The starting design is a nanobody of 120 residues, modelled against the strands and loops of a bacterial cupin domain. Every structure here is a prediction, and each mutation's effect comes from comparing computed interfaces, with nothing measured. Numbering runs sequentially along each chain.

Target: MTARHITWTRDQASGRGEFEGAEFGSEVSIIFTRIDRPGEGPELHRHPYSETFIIRRGTVVFSDGISSFEASAGAVVVVPAGVPHRFTSKSEHLEMIDIHASGNFVTEWLDRPTESSQQAERSHAGHDDWPRQRA

Starting design: EVQLVESGGGVVQPGGSLRLSCAASGFTFSDYVVYWYRQAAGIERELIAAISTNGETYYVDSVKGRFTISRDNSENTMYLQMNSLRAEDTGLYYCATAPSRPSALARAYWGQGTLVTVSS

Predicted starting complex, target first:
């Protein structure tokens, strides 16, 4: 086996990226996350592996659907395997490194029809131009 | 408009087989991870299988070796082949899809579900 590398290059569309470690013989996959608009972030989900976030710039809010906390640049946030979570940017320029303890991304989305409808009404007003399905 | 339509559910005896289909429209199917979930009565919907944009697959332990997920990007369709069915496999089966990576707008889109009943 020969050591392999990925060149990360920033430009206007850059600041984001991802790779699955399995392609390179690694048990770790990485996402370089940039969120420019406060309030944006993925919906509630979990993974069968742990996930570690290194907050490099800005402030982010993590939630398990019940409670939440903020983390800012310099913080490391660990979400153990199986733990529900989502995050939303609180700042105009959030950057973090998102490390998945797996060679491939595996995501279980947790929206329920009843809670998803209520959450969608509150969280996506004014943002969601996409048609919605029942979940 | 994103649409996912499941089909292929039905009643089957233990040990039997079914093949579920999920027809997709309204998005670039090949850019999305596709999933099968199931929901038994009184239980939260659970992920059972996924297939990535490159064809990498994931299964929960309870279905490994019995279920096979596949996708046909030219037909905008994904499948779940279910063999060696057990009474505990009874439930409503949903297909779902989401972008390949979590982004600021990442979320899952869901089908309506197709019922699978394994009579014991």
């Amino acid at each position: 086996m020969t050591a392999r590398h990925i060149t990360w290059t920033r430009d206007q569309a850059s600041g984001r990226g991802e790779f699955e470690g399995a392609e390179f013989g690694s048990e770790v996959s990485i996402i370089f996350t940039r969120i420019d608009r406060p309030g944006e972030g993925p919906e509630l989900h979990r993974h069968p592996y742990s996930e570690t976030f290194i907050i490099r710039r800005g402030t982010v809010v993590f939630s398990d659907g019940i409670s939440s906390f903020e983390a800012s640049a310099g913080a490391v946030v660990v979400v153990p395997a199986g733990v529900p979570h989502r995050f939303t940017s609180k700042s105009e320029h959030l950057e973090m490194i998102d490390i998945h303890a797996s060679g491939n991304f595996v995501t279980e989305w947790l929206d329920r029809p009843t809670e998803s409808s209520q959450q969608a009404e509150r969280s996506h007003a004014g943002h969601d131009d996409w048609p919605r399905q029942r979940a | 408009e994103v649409q996912l339509v499941e089909s292929g559910g039905g009643v089957v005896q233990p040990g039997g087989s079914l093949r579920l289909s999920c027809a997709a429209s309204g998005f670039t199917f090949s850019d999305y991870v596709v999933y099968w979930y199931r929901q038994a009565a009184g239980i939260e919907r659970e992920l059972i299988a996924a297939i990535s944009t490159n064809g990498e697959t994931y299964y929960v332990d309870s279905v490994k070796g019995r279920f096979t997920i596949s996708r046909d990007n030219s037909e905008n369709t994904m499948y779940l082949q279910m063999n060696s069915l057990r009474a505990e496999d009874t439930g409503l089966y949903y297909c779902a899809t989401a972008p390949s990576r979590p982004s600021a707008l990442a979320r899952a889109y869901w089908g309506q579900g197709t019922l699978v009943t394994v009579s014991s």

The binder's CDR3 loop lies along a target loop, with A104 and A106 making backbone hydrogen bonds to target G41 and E43. Binder Y35, A98, A108 and W110 gather around target W109, while framework residues Y37 and L47 hold target E108. In CDR2, Y58 rests against target P48 and V106. Each variant is made from the template, meaning the best design so far.

Y109V shrinks a binder CDR3 tyrosine that has no consistent contact with the target. Here is how the variant fares: it is predicted to bind worse. No reliable pose emerges, and the old contacts do not explain the loss.

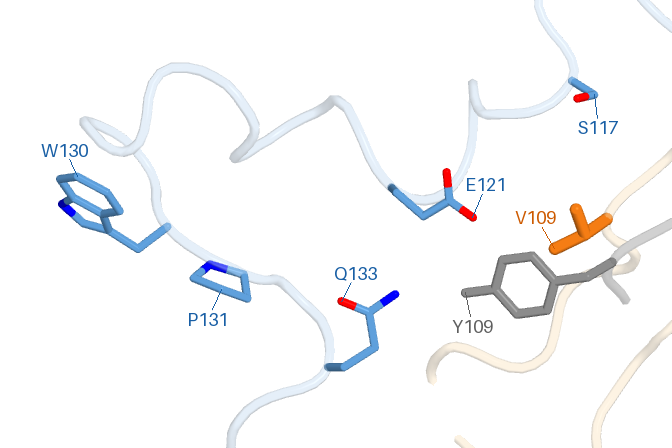
Y109V near target W130 and P131, with the old side chain gray, the new one orange and target residues blue. Each close-up shows one of several predicted models, with close polar atoms joined by dashes; the description keeps to bonds found in a majority of the models.

The binder's A106, which pairs its backbone with target E43, next becomes tyrosine. A106Y: a worse binder in the prediction. Its placement is uncertain, but a bulky ring probably fits poorly where two backbones approach so closely.

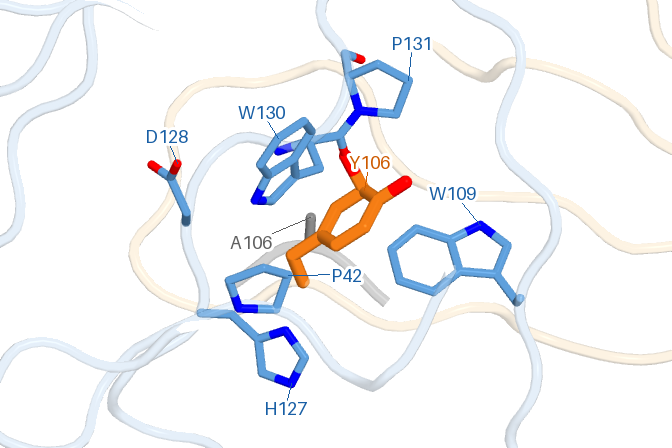
A106Y, with target P42, W109 and H127.

R107Y replaces a CDR3 arginine that lies against target E43 and near the like charge of target R132. The binder with R107Y is a weaker predicted hit than the template. It has no dependable pose, and the result suggests that a positive side chain beside E43 is worth more than any repulsion from R132 costs.

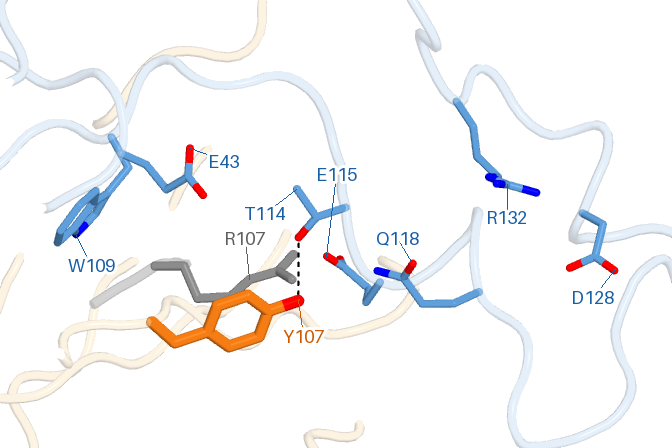
R107Y, with target E43, W109 and R132.

R107S swaps that same arginine beside target E43 for a small polar serine. If this mutation is made, the binder is expected to bind far worse. New contacts cannot be assigned with confidence, though serine's lack of both reach and charge is a plausible cause.

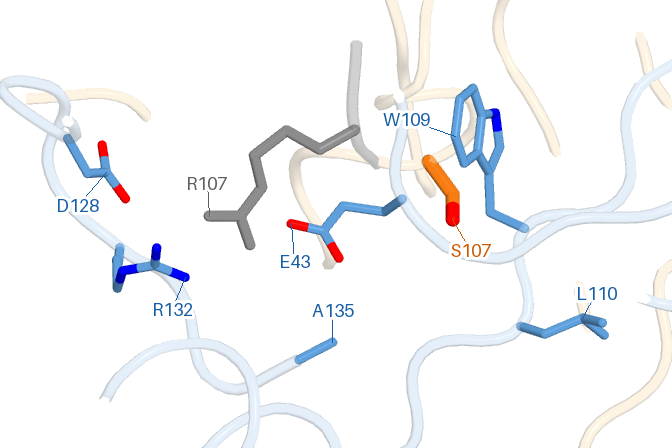
R107S laid onto the template's pose, with target E43, W109 and R132.

R107G removes the side chain resting on target E43 altogether. For this variant, the predicted strength of binding shrinks. The pose is again unresolved; glycine presumably gives up the contact and may also loosen CDR3.

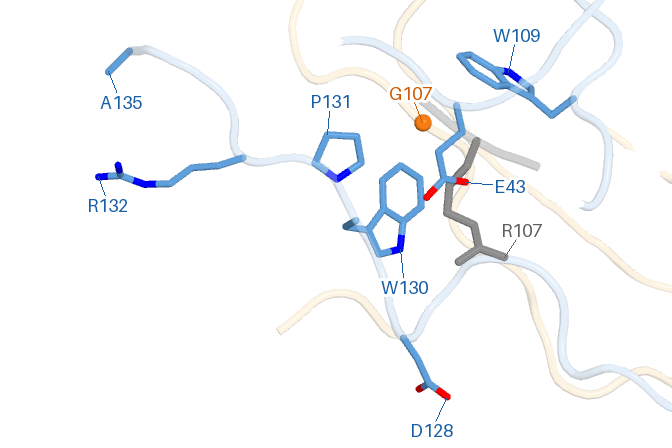
R107G, with target E43, W109 and R132.

A104P puts proline where the binder's alanine touches target I35 and E40 and shares a backbone hydrogen bond with G41. The verdict on this variant is that modelled binding is worse. No trustworthy pose results. Proline has no amide hydrogen and restricts the backbone, either of which could upset the pairing.

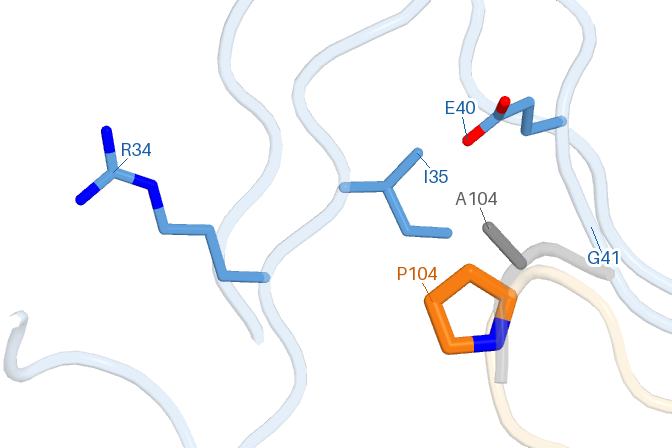
A104P, with target I35, E40 and G41.

The CDR3 serine S100, which only grazes target E18, becomes isoleucine. S100I: essentially no change in predicted binding, so the template stays. The pose shifts, and the isoleucine brushes target E20 and F105, apparently too lightly for its extra hydrophobic surface to matter.

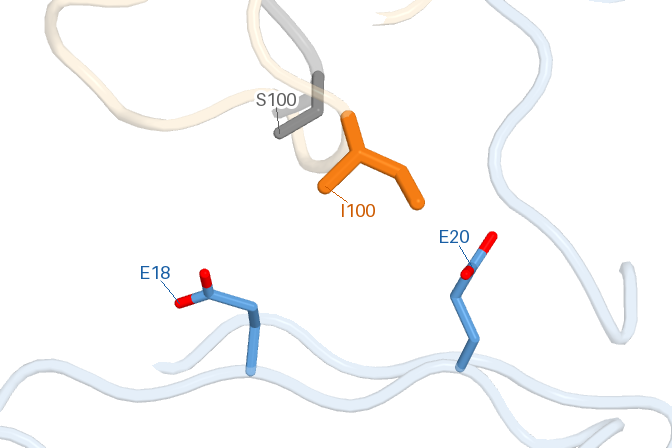
S100I, with target E18 and E20.

E56Q turns a CDR2 glutamate, in faint contact with target N104, into a neutral amide. The binder with E56Q is a stronger predicted hit and becomes the template. Q56 lies against N104 and hydrogen-bonds to it. As the pose adjusts, binder P102 meets target P42 and binder R45 leaves target P113. The amide pairing probably helps, as may removing a negative charge from a binder facing an acidic surface.

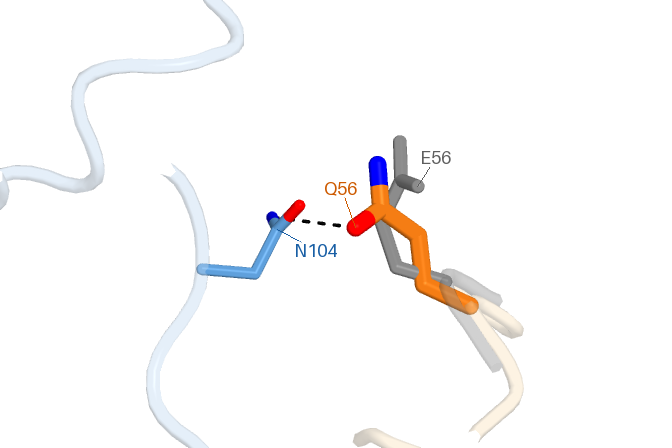
E56Q, with target N104.

R107Y is now made on the Q56 template, where the binder's arginine still leans on target E43. If tyrosine goes in here, the binder is predicted to bind far worse. No convincing pose is found, consistent with the arginine mattering in both backgrounds.

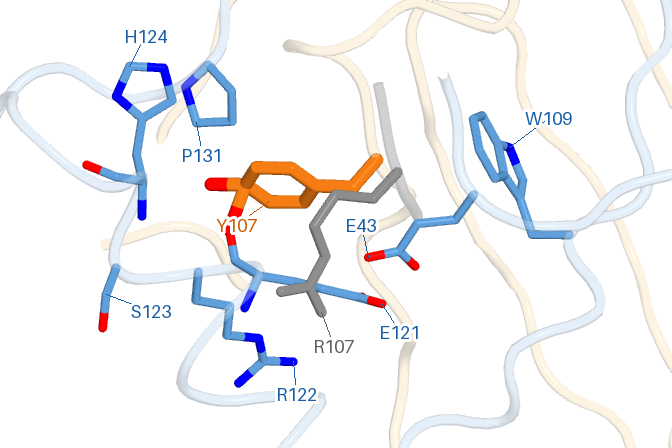
R107Y, with target E43, W109 and E121.

A108I enlarges a CDR3 alanine that sits against target W109. For this variant, computed binding weakens. Isoleucine still touches W109, but the pose moves, binder A106 loses its backbone hydrogen bond to target E43, and binder W110 comes off target W109. The larger side chain seems to wedge its neighbours away.

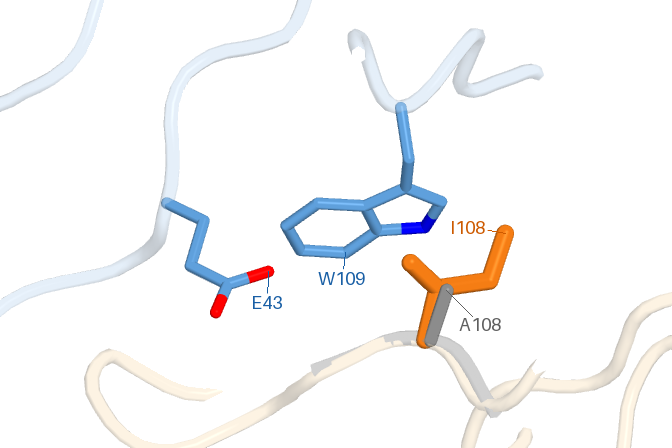
A108I, with the old binder laid onto the new pose beside target E43 and W109.

Y32R puts arginine in place of a CDR1 tyrosine that only skims target W130. Here the prediction is that the variant binds far worse. It cannot be placed reliably, and so slight a contact hardly explains the drop. The tyrosine may instead support the binder's own loops.

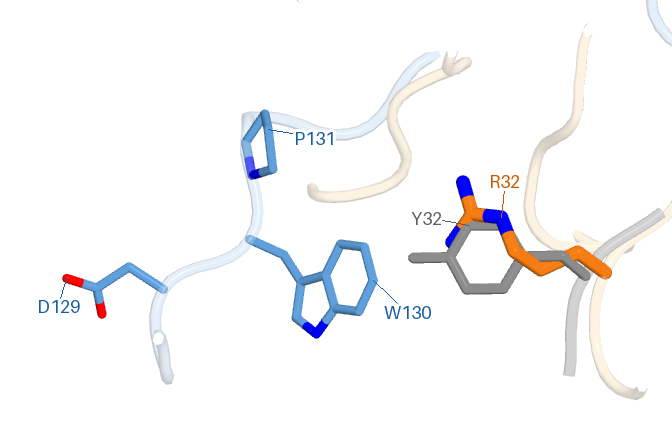
Y32R, with target D129, W130 and P131.

Also in CDR1, V34 has no lasting contact with the target and is changed to methionine. V34M: a better binder as modelled, carried forward alongside Q56. Methionine makes no steady target contact either. The pose shifts so that binder R45 meets target R112, while binder R101 and P102 lose their packing against target E18 and P42, respectively. These changes offer no clear explanation, though altered packing inside the nanobody could reposition its loops.

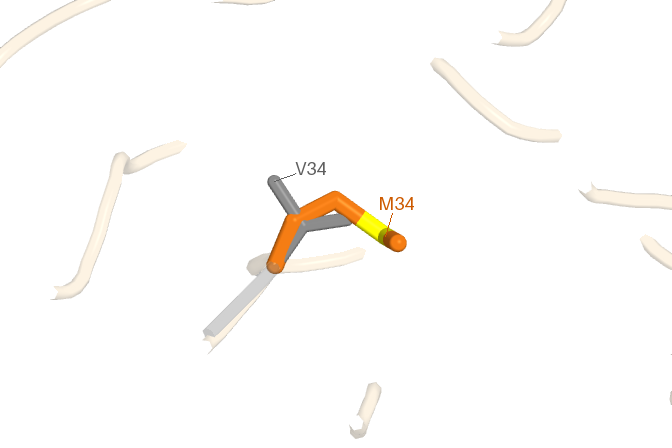
V34M, with no target residue close enough to be drawn.

Q56R exchanges the binder glutamine that hydrogen-bonds to target N104 for a longer, positive side chain. The binder with Q56R is a stronger computed hit than the template and replaces it. In a shifted pose, R56 rests against N104 and forms a salt bridge with target E20. The progression from negative to neutral to positive suggests that this position rewards a charge complementary to E20.

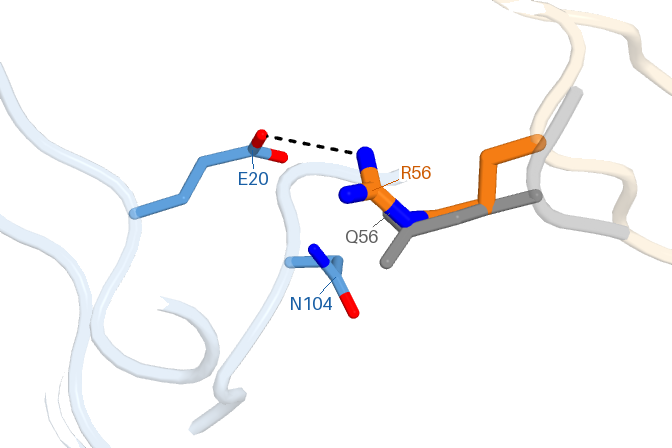
Q56R, with target E20 and N104.

A108G, made on the template carrying M34 and R56, deletes the binder methyl group that touches target W109. If that methyl goes, binding is expected to be far worse. The model settles on no clear pose. Lost contact with the indole ring and a more flexible backbone could both contribute.

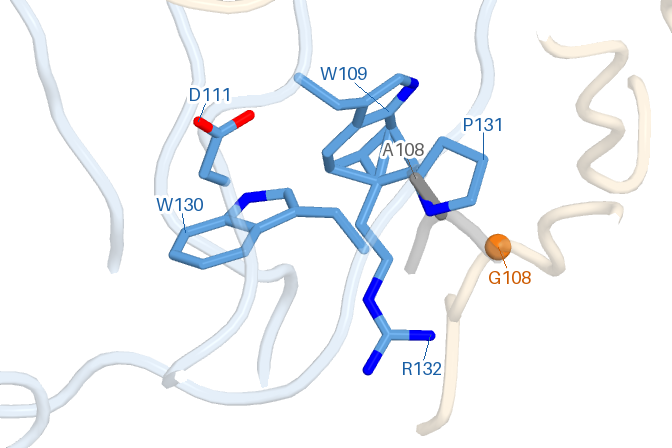
A108G, with target W109 and D111.

A108V gives the same binder alanine against target W109 a branched side chain. For this variant, the predicted strength of binding falls sharply. Valine keeps the W109 contact, but the binder shifts, and target E43 loses both its backbone bond to binder A106 and its contact with binder R107. Taken with isoleucine and glycine, this suggests a space sized for a methyl group.

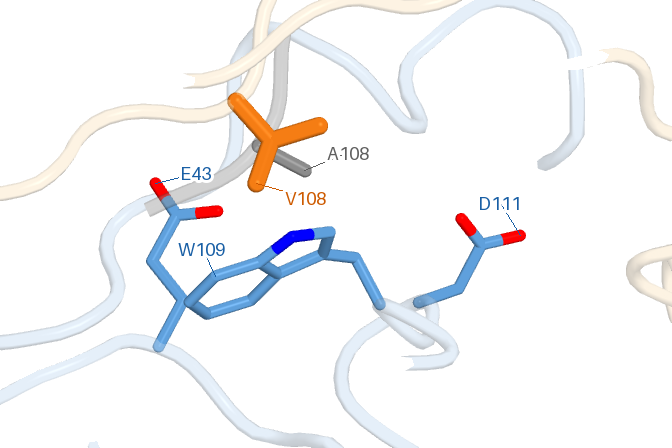
A108V, with target E43, W109 and D111.

L105K places lysine where a CDR3 leucine lies against target E40. Here is how this variant fares: it is predicted to bind about the same, and the template is kept. Lysine touches target E40 and D128. The pose shifts, bringing binder A104 against target E40 and binder A106 against target P42, while binder R45 parts from target R112. The lysine forms no salt bridge, and the gains and losses may simply cancel.

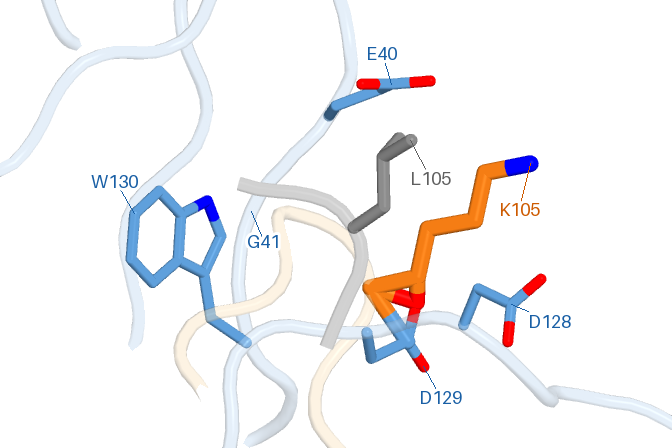
L105K, with target E40, G41 and D128.

The best design of the series differs from the start by V34M and E56R. It ranks far above the start in predicted binding, and its modelled interface is moderately confident.

Final design: EVQLVESGGGVVQPGGSLRLSCAASGFTFSDYVMYWYRQAAGIERELIAAISTNGRTYYVDSVKGRFTISRDNSENTMYLQMNSLRAEDTGLYYCATAPSRPSALARAYWGQGTLVTVSS

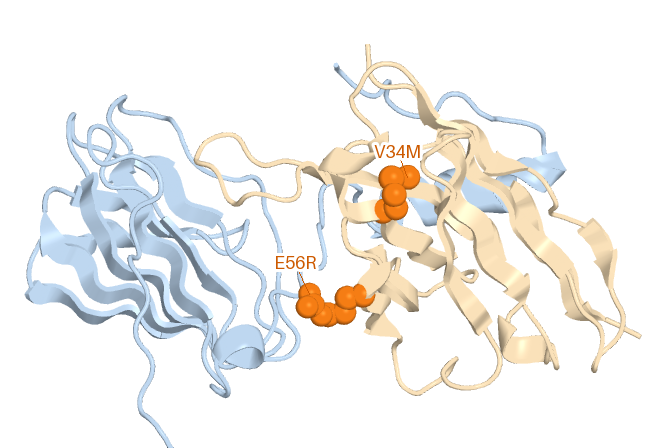
The whole final complex, with the target pale blue, the binder pale orange and the side chains changed by V34M and E56R as orange spheres.

Against this target, the predictions favor a binder that fits closely around target W109 and pairs its CDR3 backbone with target G41 and E43. Binder Y35, A98, A106 and A108 surround the tryptophan, while Y37 and L47 hold the neighbouring target E108, although of these only A106 and A108 are varied here. Alanine is preferred over every replacement tried at binder positions 104, 106 and 108.

The target's glutamates appear to suit long, positive side chains: binder R56 bridges to E20, R107 lies against E43, and the unvaried R101 bridges to E18. Positive charge is no general remedy, since lysine at binder position 105 changes little and arginine at 32 is strongly disfavored. Away from the main contacts, the predictions favor methionine at binder position 34 and keeping the tyrosines at 32 and 109. At the interface, they argue against proline at 104, a bulky ring at 106, giving up the arginine at 107, and either enlarging or removing the methyl group at 108.